The target is the ribonuclease VapC from Alphaproteobacteria. The site is a largely helical surface where hydrophobic side chains lie among charged ones, and the binder is a nanobody.

Target sequence: MRFLVDTNVISEIRKRERADPNVIRWVSQTPAEDIGTSVLVLAEIRRGIELKRRNDPLQAKSLDRWFSQMRARLADRVIPIDETTAETLAILGIPNPLPLIDSLLAATAKVHGLTLVTRNITDIAATGVSLLDPFAAS

Starting nanobody: QVQLQESGGGLVQAGGSLRLSCAASGNTLKGDSMGWYRQAPGKEREFVAAILFLGIEFYADSVKGRFTISRDNAKNTVYLQMNSLKPEDTAVYYCASLPYNYWGQGTQVTVSS

The two are predicted to dock like this:
Amino acid sequence: MRFLVDTNVISEIRKRERADPNVIRWVSQTPAEDIGTSVLVLAEIRRGIELKRRNDPLQAKSLDRWFSQMRARLADRVIPIDETTAETLAILGIPNPLPLIDSLLAATAKVHGLTLVTRNITDIAATGVSLLDPFAAS
Amino acid sequence: QVQLQESGGGLVQAGGSLRLSCAASGNTLKGDSMGWYRQAPGKEREFVAAILFLGIEFYADSVKGRFTISRDNAKNTVYLQMNSLKPEDTAVYYCASLPYNYWGQGTQVTVSS
Repeated sequence: MRFLVDTNVISEIRKRERADPNVIRWVSQTPAEDIGTSVLVLAEIRRGIELKRRNDPLQAKSLDRWFSQMRARLADRVIPIDETTAETLAILGIPNPLPLIDSLLAATAKVHGLTLVTRNITDIAATGVSLLDPFAAS
Repeated sequence: QVQLQESGGGLVQAGGSLRLSCAASGNTLKGDSMGWYRQAPGKEREFVAAILFLGIEFYADSVKGRFTISRDNAKNTVYLQMNSLKPEDTAVYYCASLPYNYWGQGTQVTVSS
């Protein structure tokens, strides 16, 4: 496992033919065993589905099936938040704090020696975490 | 190293169906992005379908609605279900492992008018 993908990357992949071609190219060329995510990303996706359920329960049910299949294909490549990650978080935001989710993703990537795959390069660059923007042309 | 072997090609009448198989040997293909491509005589190899990481499926416009890609990770095999076949679908069909750029030897599909 080499890459930690954020919520925006997973959501983009779900768009299929409408997805950014740079993101699709990166995904198709990267071995599946190298791609993982955080429990925080799963929480964000689930939260989005539950918000959708309030207004469009049929689409939310379709998203439930997609989420279930996506989760199964990730297997054990979903990283929990542990105490070491939380302590690493405390260092990364000094002096320029990030939003909590971004800080936790950066800390997770740093603790596990991973590249954080995200569109939010500018905001996270100061942390010194290894970054890849899959939306950028390579 | 993975070796890819296609099977299920043959001669079929227009409007008929075929199911191609791509079996992998050596290493597993668990969740890796896989593709089907085809090459008609005197033409360049063209994209047909892909199944990506997380099971996302893509199709060329010329086959959309007629062809379905799927996989069986337990059998380490990728499939191409081809329905409503047309003479212009006649080609050698190749299976590919996209992350590693591994290719099979191809299987001939011939659709008679």

All structures and outcomes here are computed, so real binding may differ. Numbering runs sequentially along each chain, with no antibody scheme. Every mutation is in the nanobody, and each step is compared with the current lead, initially the starting design.

Problem: In CDR2, L54 packs against the target's M70, R73 and L74, and F58 against its R16, E17 and I24. Does predicted binding rise after L54R and F58M?

Solution: No, it falls sharply, and the model cannot place the nanobody with confidence. Arginine may clash with the hydrophobic patch and repel the target's R73, though F58M could also contribute.

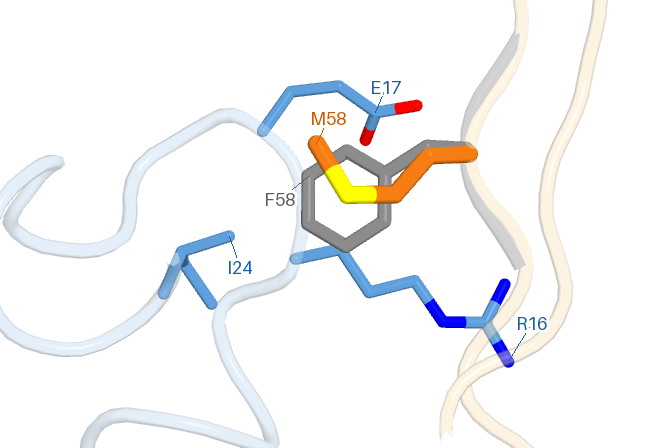
F58M overlaid on the lead's pose near the target's R16, E17 and I24, with the old side chain gray, the new one orange and target residues blue. In every panel, a dashed line is a polar contact in that particular model; only those that persist from model to model count as bonds in the text.

Problem: S33 in CDR1 rests on the target's S28, while F53 in CDR2 meets its V27, A32 and I35. Would S33I with F53Y help or hurt?

Solution: Hurt, badly, in the prediction. No reliable pose emerges. Isoleucine may crowd S28, or tyrosine may push a hydroxyl into greasy surroundings.

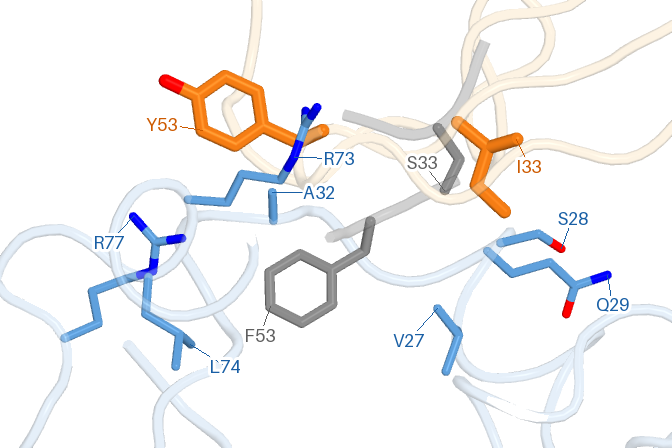
S33I and F53Y overlaid on the lead's pose near the target's V27, S28 and A32.

Problem: In CDR1, D32 hydrogen-bonds to the backbone of the target's A32, and S33 touches its S28. Do D32E and S33N compromise binding?

Solution: Yes, predicted binding suffers severely, and the docking becomes uncertain. Both side chains grow, perhaps too much for a loop this close to the target.

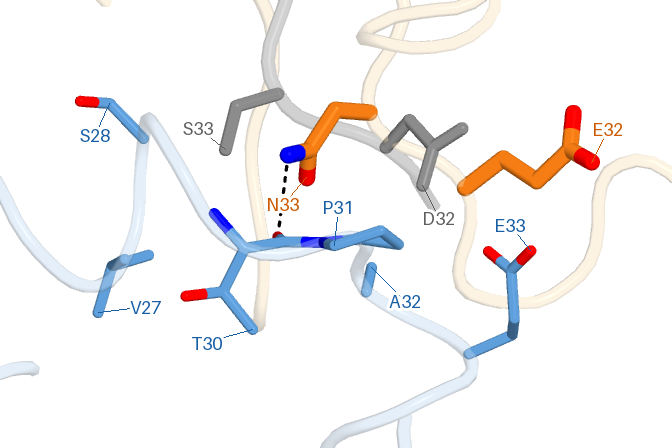
D32E and S33N beside the target's S28, T30 and A32.

Problem: L52 in CDR2 contacts the target's I24 and S28, and Y100 in CDR3 lies against its P31. With L52P and Y100A, is binding stronger or weaker?

Solution: Much weaker, the model predicts, with no trustworthy pose. Proline could distort CDR2, while alanine offers P31 little surface.

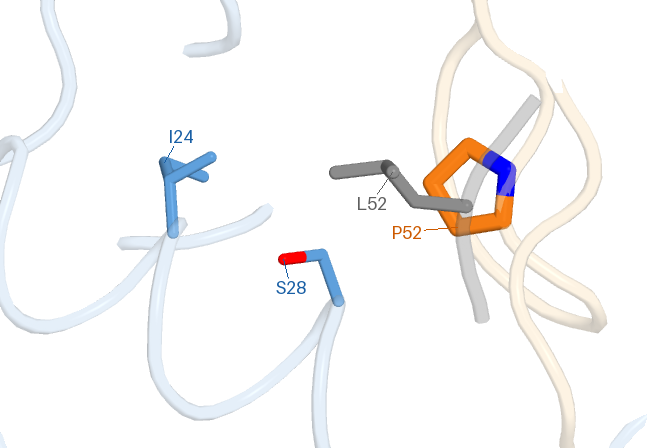
L52P overlaid on the lead's pose near the target's I24 and S28.

Problem: G55 in CDR2 only grazes the target's R73, and Y100 leans on its P31. How does a variant with G55Y and Y100H fare?

Solution: About equally, by prediction, so the lead stays. Y55 hydrogen-bonds to R73 and H100 keeps a ring against P31. The extra bond brings no evident net gain.

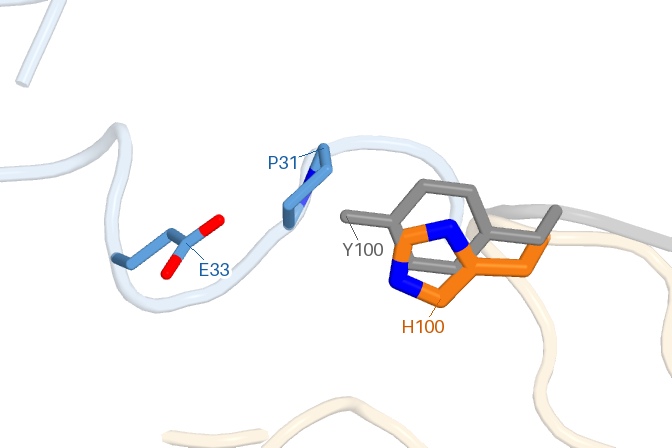
Y100H beside the target's P31 and E33.

Problem: Starting from those same contacts, do G55W and Y100K make the association less stable?

Solution: Yes, far less stable in the model. W55 packs on the target's R73, and K100 trades P31 for a salt bridge with its E33. The nanobody's D32 now sits near the like-charged E33, and L54 shifts from the target's L74 to its I13. This rearrangement may cost more than the salt bridge returns.

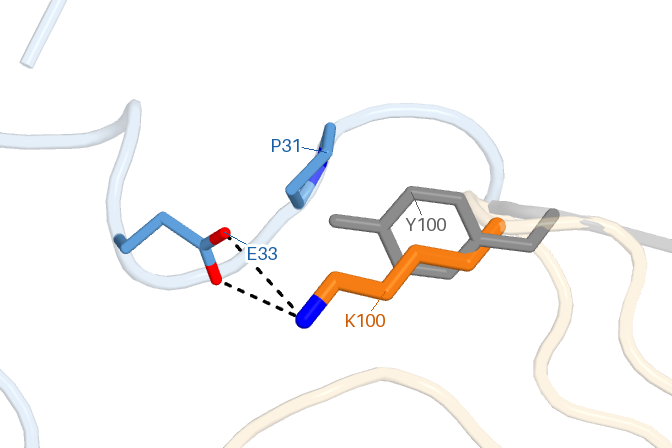
Y100K beside the target's P31 and E33.

Problem: G55 still skims the target's R73, and P99 in CDR3 covers its Q29, T30 and P31. Does binding rise after G55D and P99T?

Solution: Yes, predicted binding rises, and this becomes the current lead. D55 packs against R73 and forms a salt bridge with it. T99 keeps P31 and hydrogen-bonds to the backbone of the target's S28, while L52 loses touch with S28. Charge pairing could explain the gain, as could replacing proline with a residue able to donate hydrogen bonds.

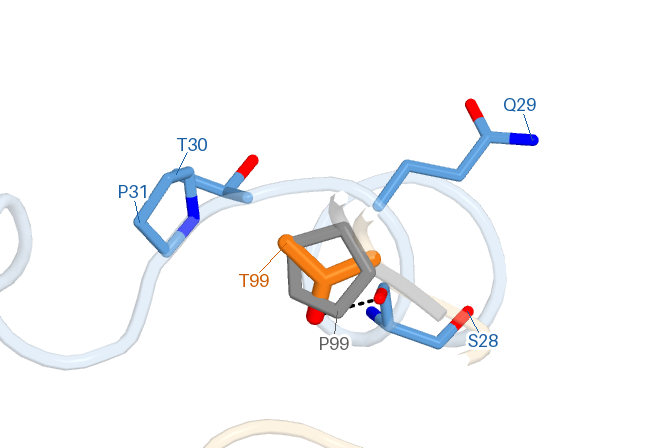
P99T beside the target's S28, Q29, T30 and P31.

Problem: L52 now touches the target's I24, and F53 nestles among its I13, V27, A32 and I35. Would L52W with F53Y help or hurt?

Solution: Hurt greatly, according to the model, which finds no dependable pose. Tryptophan may be too bulky here. F53Y has now appeared in two heavy losses, though never alone.

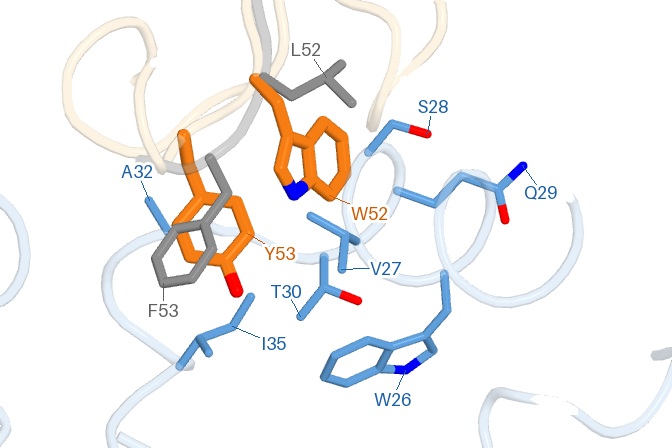
L52W and F53Y overlaid on the lead's pose near the target's V27, S28, A32 and I35.

Problem: F53 occupies that hydrophobic patch, while I56 in CDR2 brushes the target's I13, R14, R16 and W66. Do F53M and I56W compromise binding?

Solution: Yes, predicted binding drops steeply. M53 holds V27 and I35 but loses I13 and A32. W56 packs on I13 and W66, and L54 gains the target's R73. Methionine may fill the patch less well than a ring, or tryptophan may be too large.

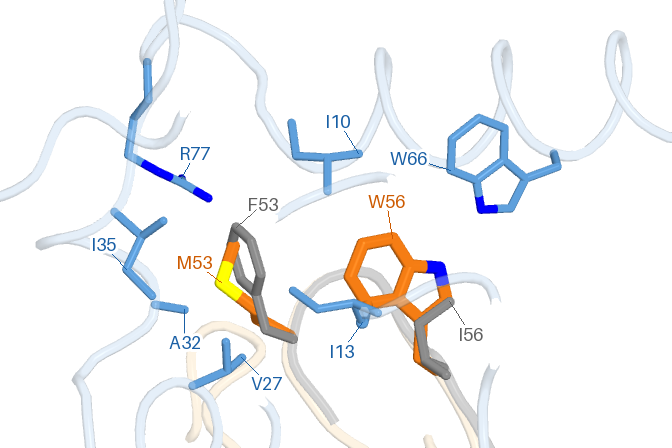
F53M and I56W among the target's I13, V27, I35 and W66.

Problem: L52 rests on the target's I24, and I56 makes only those glancing contacts. With L52I and I56V, is binding stronger or weaker?

Solution: Stronger, as modelled, and both mutations join the lead. I52 keeps I24, while V56 settles against the target's I13 and R16. The smaller valine may let the loop seat better, but its share cannot be separated from isoleucine's.

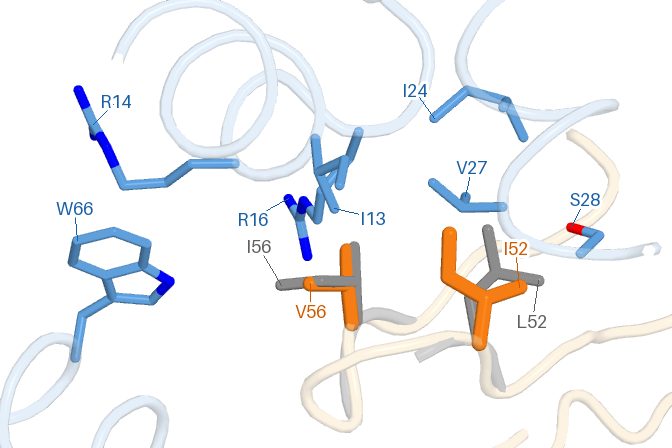
L52I and I56V near the target's I13, R16 and I24.

Problem: F53 contacts the target's I13, V27, A32 and I35, and F58 its R16, E17 and I24. How does a variant with F53L and F58D fare?

Solution: Far worse, in the prediction. L53 loses I13, and D58 is left with a faint touch on E17. Lost packing and an acid placed near another acid are both plausible causes.

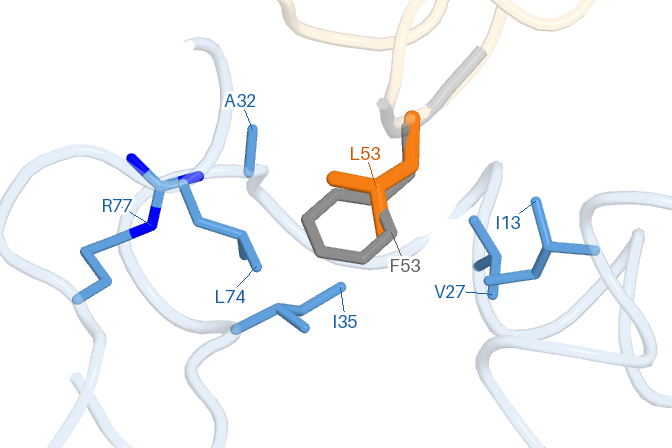
F53L among the target's I13, V27, A32 and I35.

Problem: F58 spans the target's R16, E17 and I24. Does F58L alone make the association less stable?

Solution: No, it is predicted to become more stable, and F58L enters the lead. L58 keeps R16 and E17 but gives up I24. The ring appears dispensable, though the contacts do not explain the improvement.

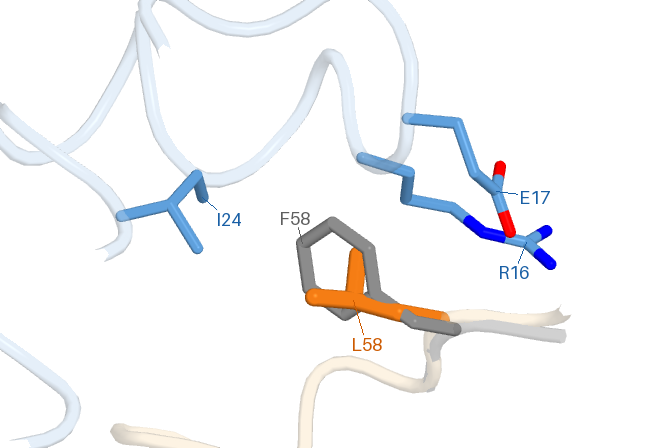
F58L beside the target's R16, E17 and I24.

Problem: S33 sits against the target's S28, and V56 against its I13 and R16. Does binding rise after S33L and V56F?

Solution: No, predicted binding plunges, leaving no credible pose. Either larger side chain could hold the surfaces apart.

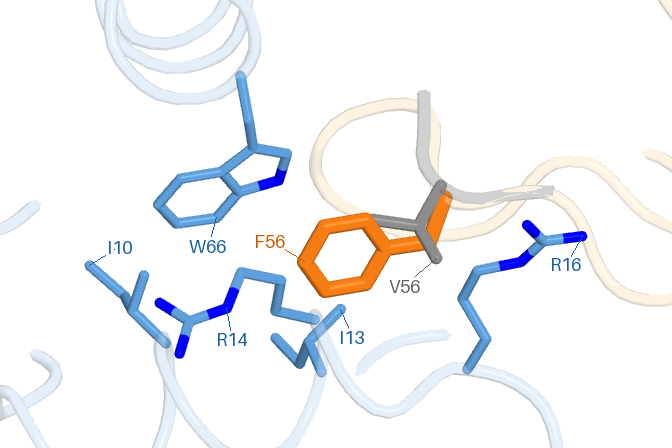
V56F overlaid on the lead's pose near the target's I13, R16 and W66.

Problem: Would S33L by itself, at that contact with the target's S28, help or hurt?

Solution: Hurt, heavily, in the model, and the pose is again uncertain. Leucine here is enough to cause a large loss, probably for lack of room, so the previous step says little about V56F.

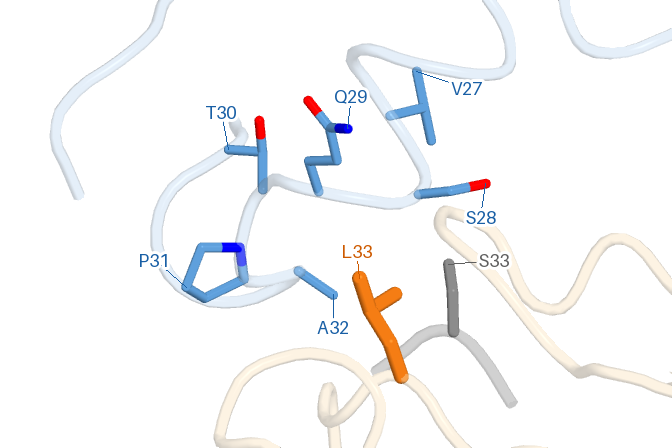
S33L near the target's V27, S28 and Q29.

Problem: Does S33A, at the same contact with the target's S28, compromise binding?

Solution: No, predicted binding is about the same, and the lead keeps serine. A33 still packs on S28, suggesting that small size matters more than the hydroxyl.

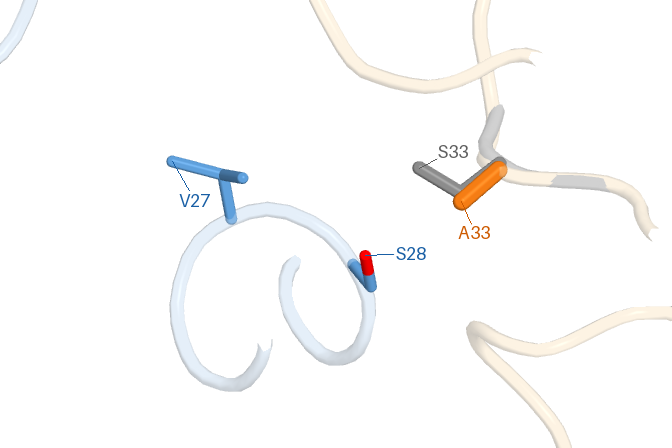
S33A beside the target's V27 and S28.

Problem: With S33N facing the target's S28, is binding stronger or weaker?

Solution: Weaker, the model predicts. N33 hydrogen-bonds to the backbone of the target's V27, S28 and T30, and F53 gains its L74. However, D32 loses its bond to the target's A32, and T99 loses a bond to S28. Asparagine seems to make room at its neighbours' expense.

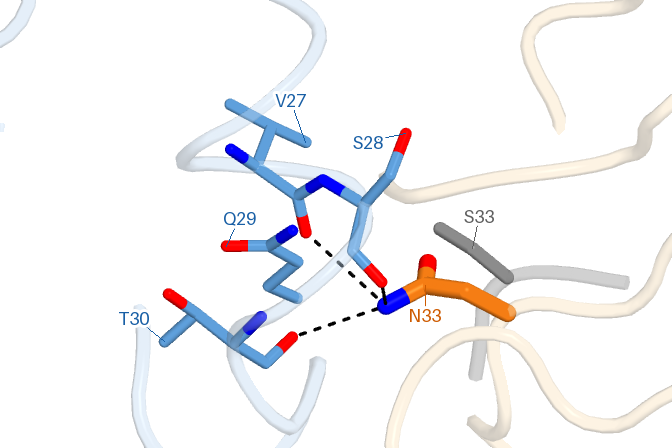
S33N beside the target's V27, S28 and T30.

Problem: D32 bonds to the backbone of the target's A32, and the backbone of Y59 in CDR2 bonds to its E17. How does a variant with D32E and Y59W fare?

Solution: Worse, by prediction, so neither is kept. Both bonds survive and W59 adds packing on the target's R16, but L58 loses E17. That loss may matter, although the contacts give no clear explanation.

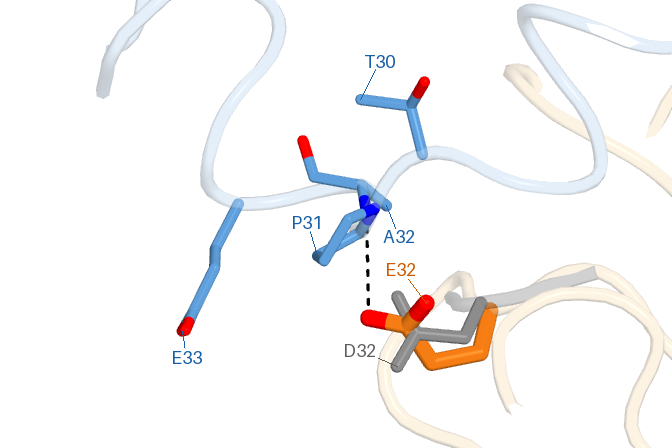
D32E beside the target's P31, A32 and E33.

The best design is the lead reached with F58L. It carries L52I, G55D, I56V, F58L and P99T, has a confidently modelled interface, and is predicted to bind far better than the start.

Final nanobody: QVQLQESGGGLVQAGGSLRLSCAASGNTLKGDSMGWYRQAPGKEREFVAAIIFLDVELYADSVKGRFTISRDNAKNTVYLQMNSLKPEDTAVYYCASLTYNYWGQGTQVTVSS

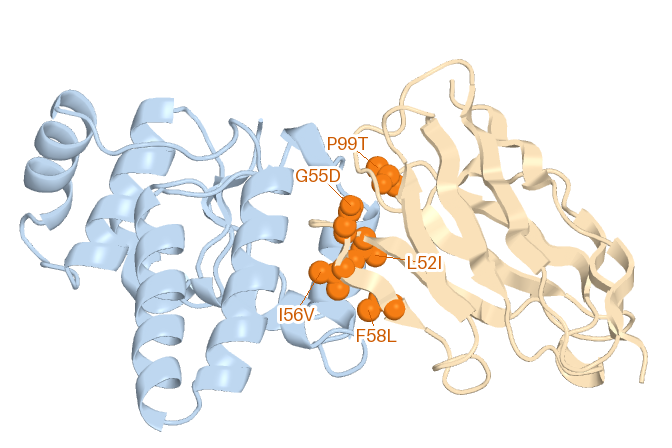
The final complex, with the target pale blue, the nanobody pale orange and the changed side chains as orange spheres.

Against this target, the predictions favor a hydrophobic CDR2 of modest bulk. F53 covers the target's I13, V27 and I35, and L54 its M70 and L74. Every variant replacing either fared far worse, though always with a second mutation. Around them, compact aliphatic residues suit the surface: I52 on the target's I24, V56 on its I13 and R16, and L58 on its R16 and E17.

The favored polar contacts include salt bridges from the nanobody's D55, K64 and K30 to the target's R73, E17 and E33, respectively. D32 and T99 hydrogen-bond to the target's backbone, and a ring at position 100 rests on its P31.

The predictions argue most clearly for keeping nanobody position 33 as small as serine or alanine. More tentatively, they discourage tryptophan in CDR2, proline at 52, and charges at 54 or 58 that match the nearby target residue. New contacts appear to be of little use when they displace existing ones.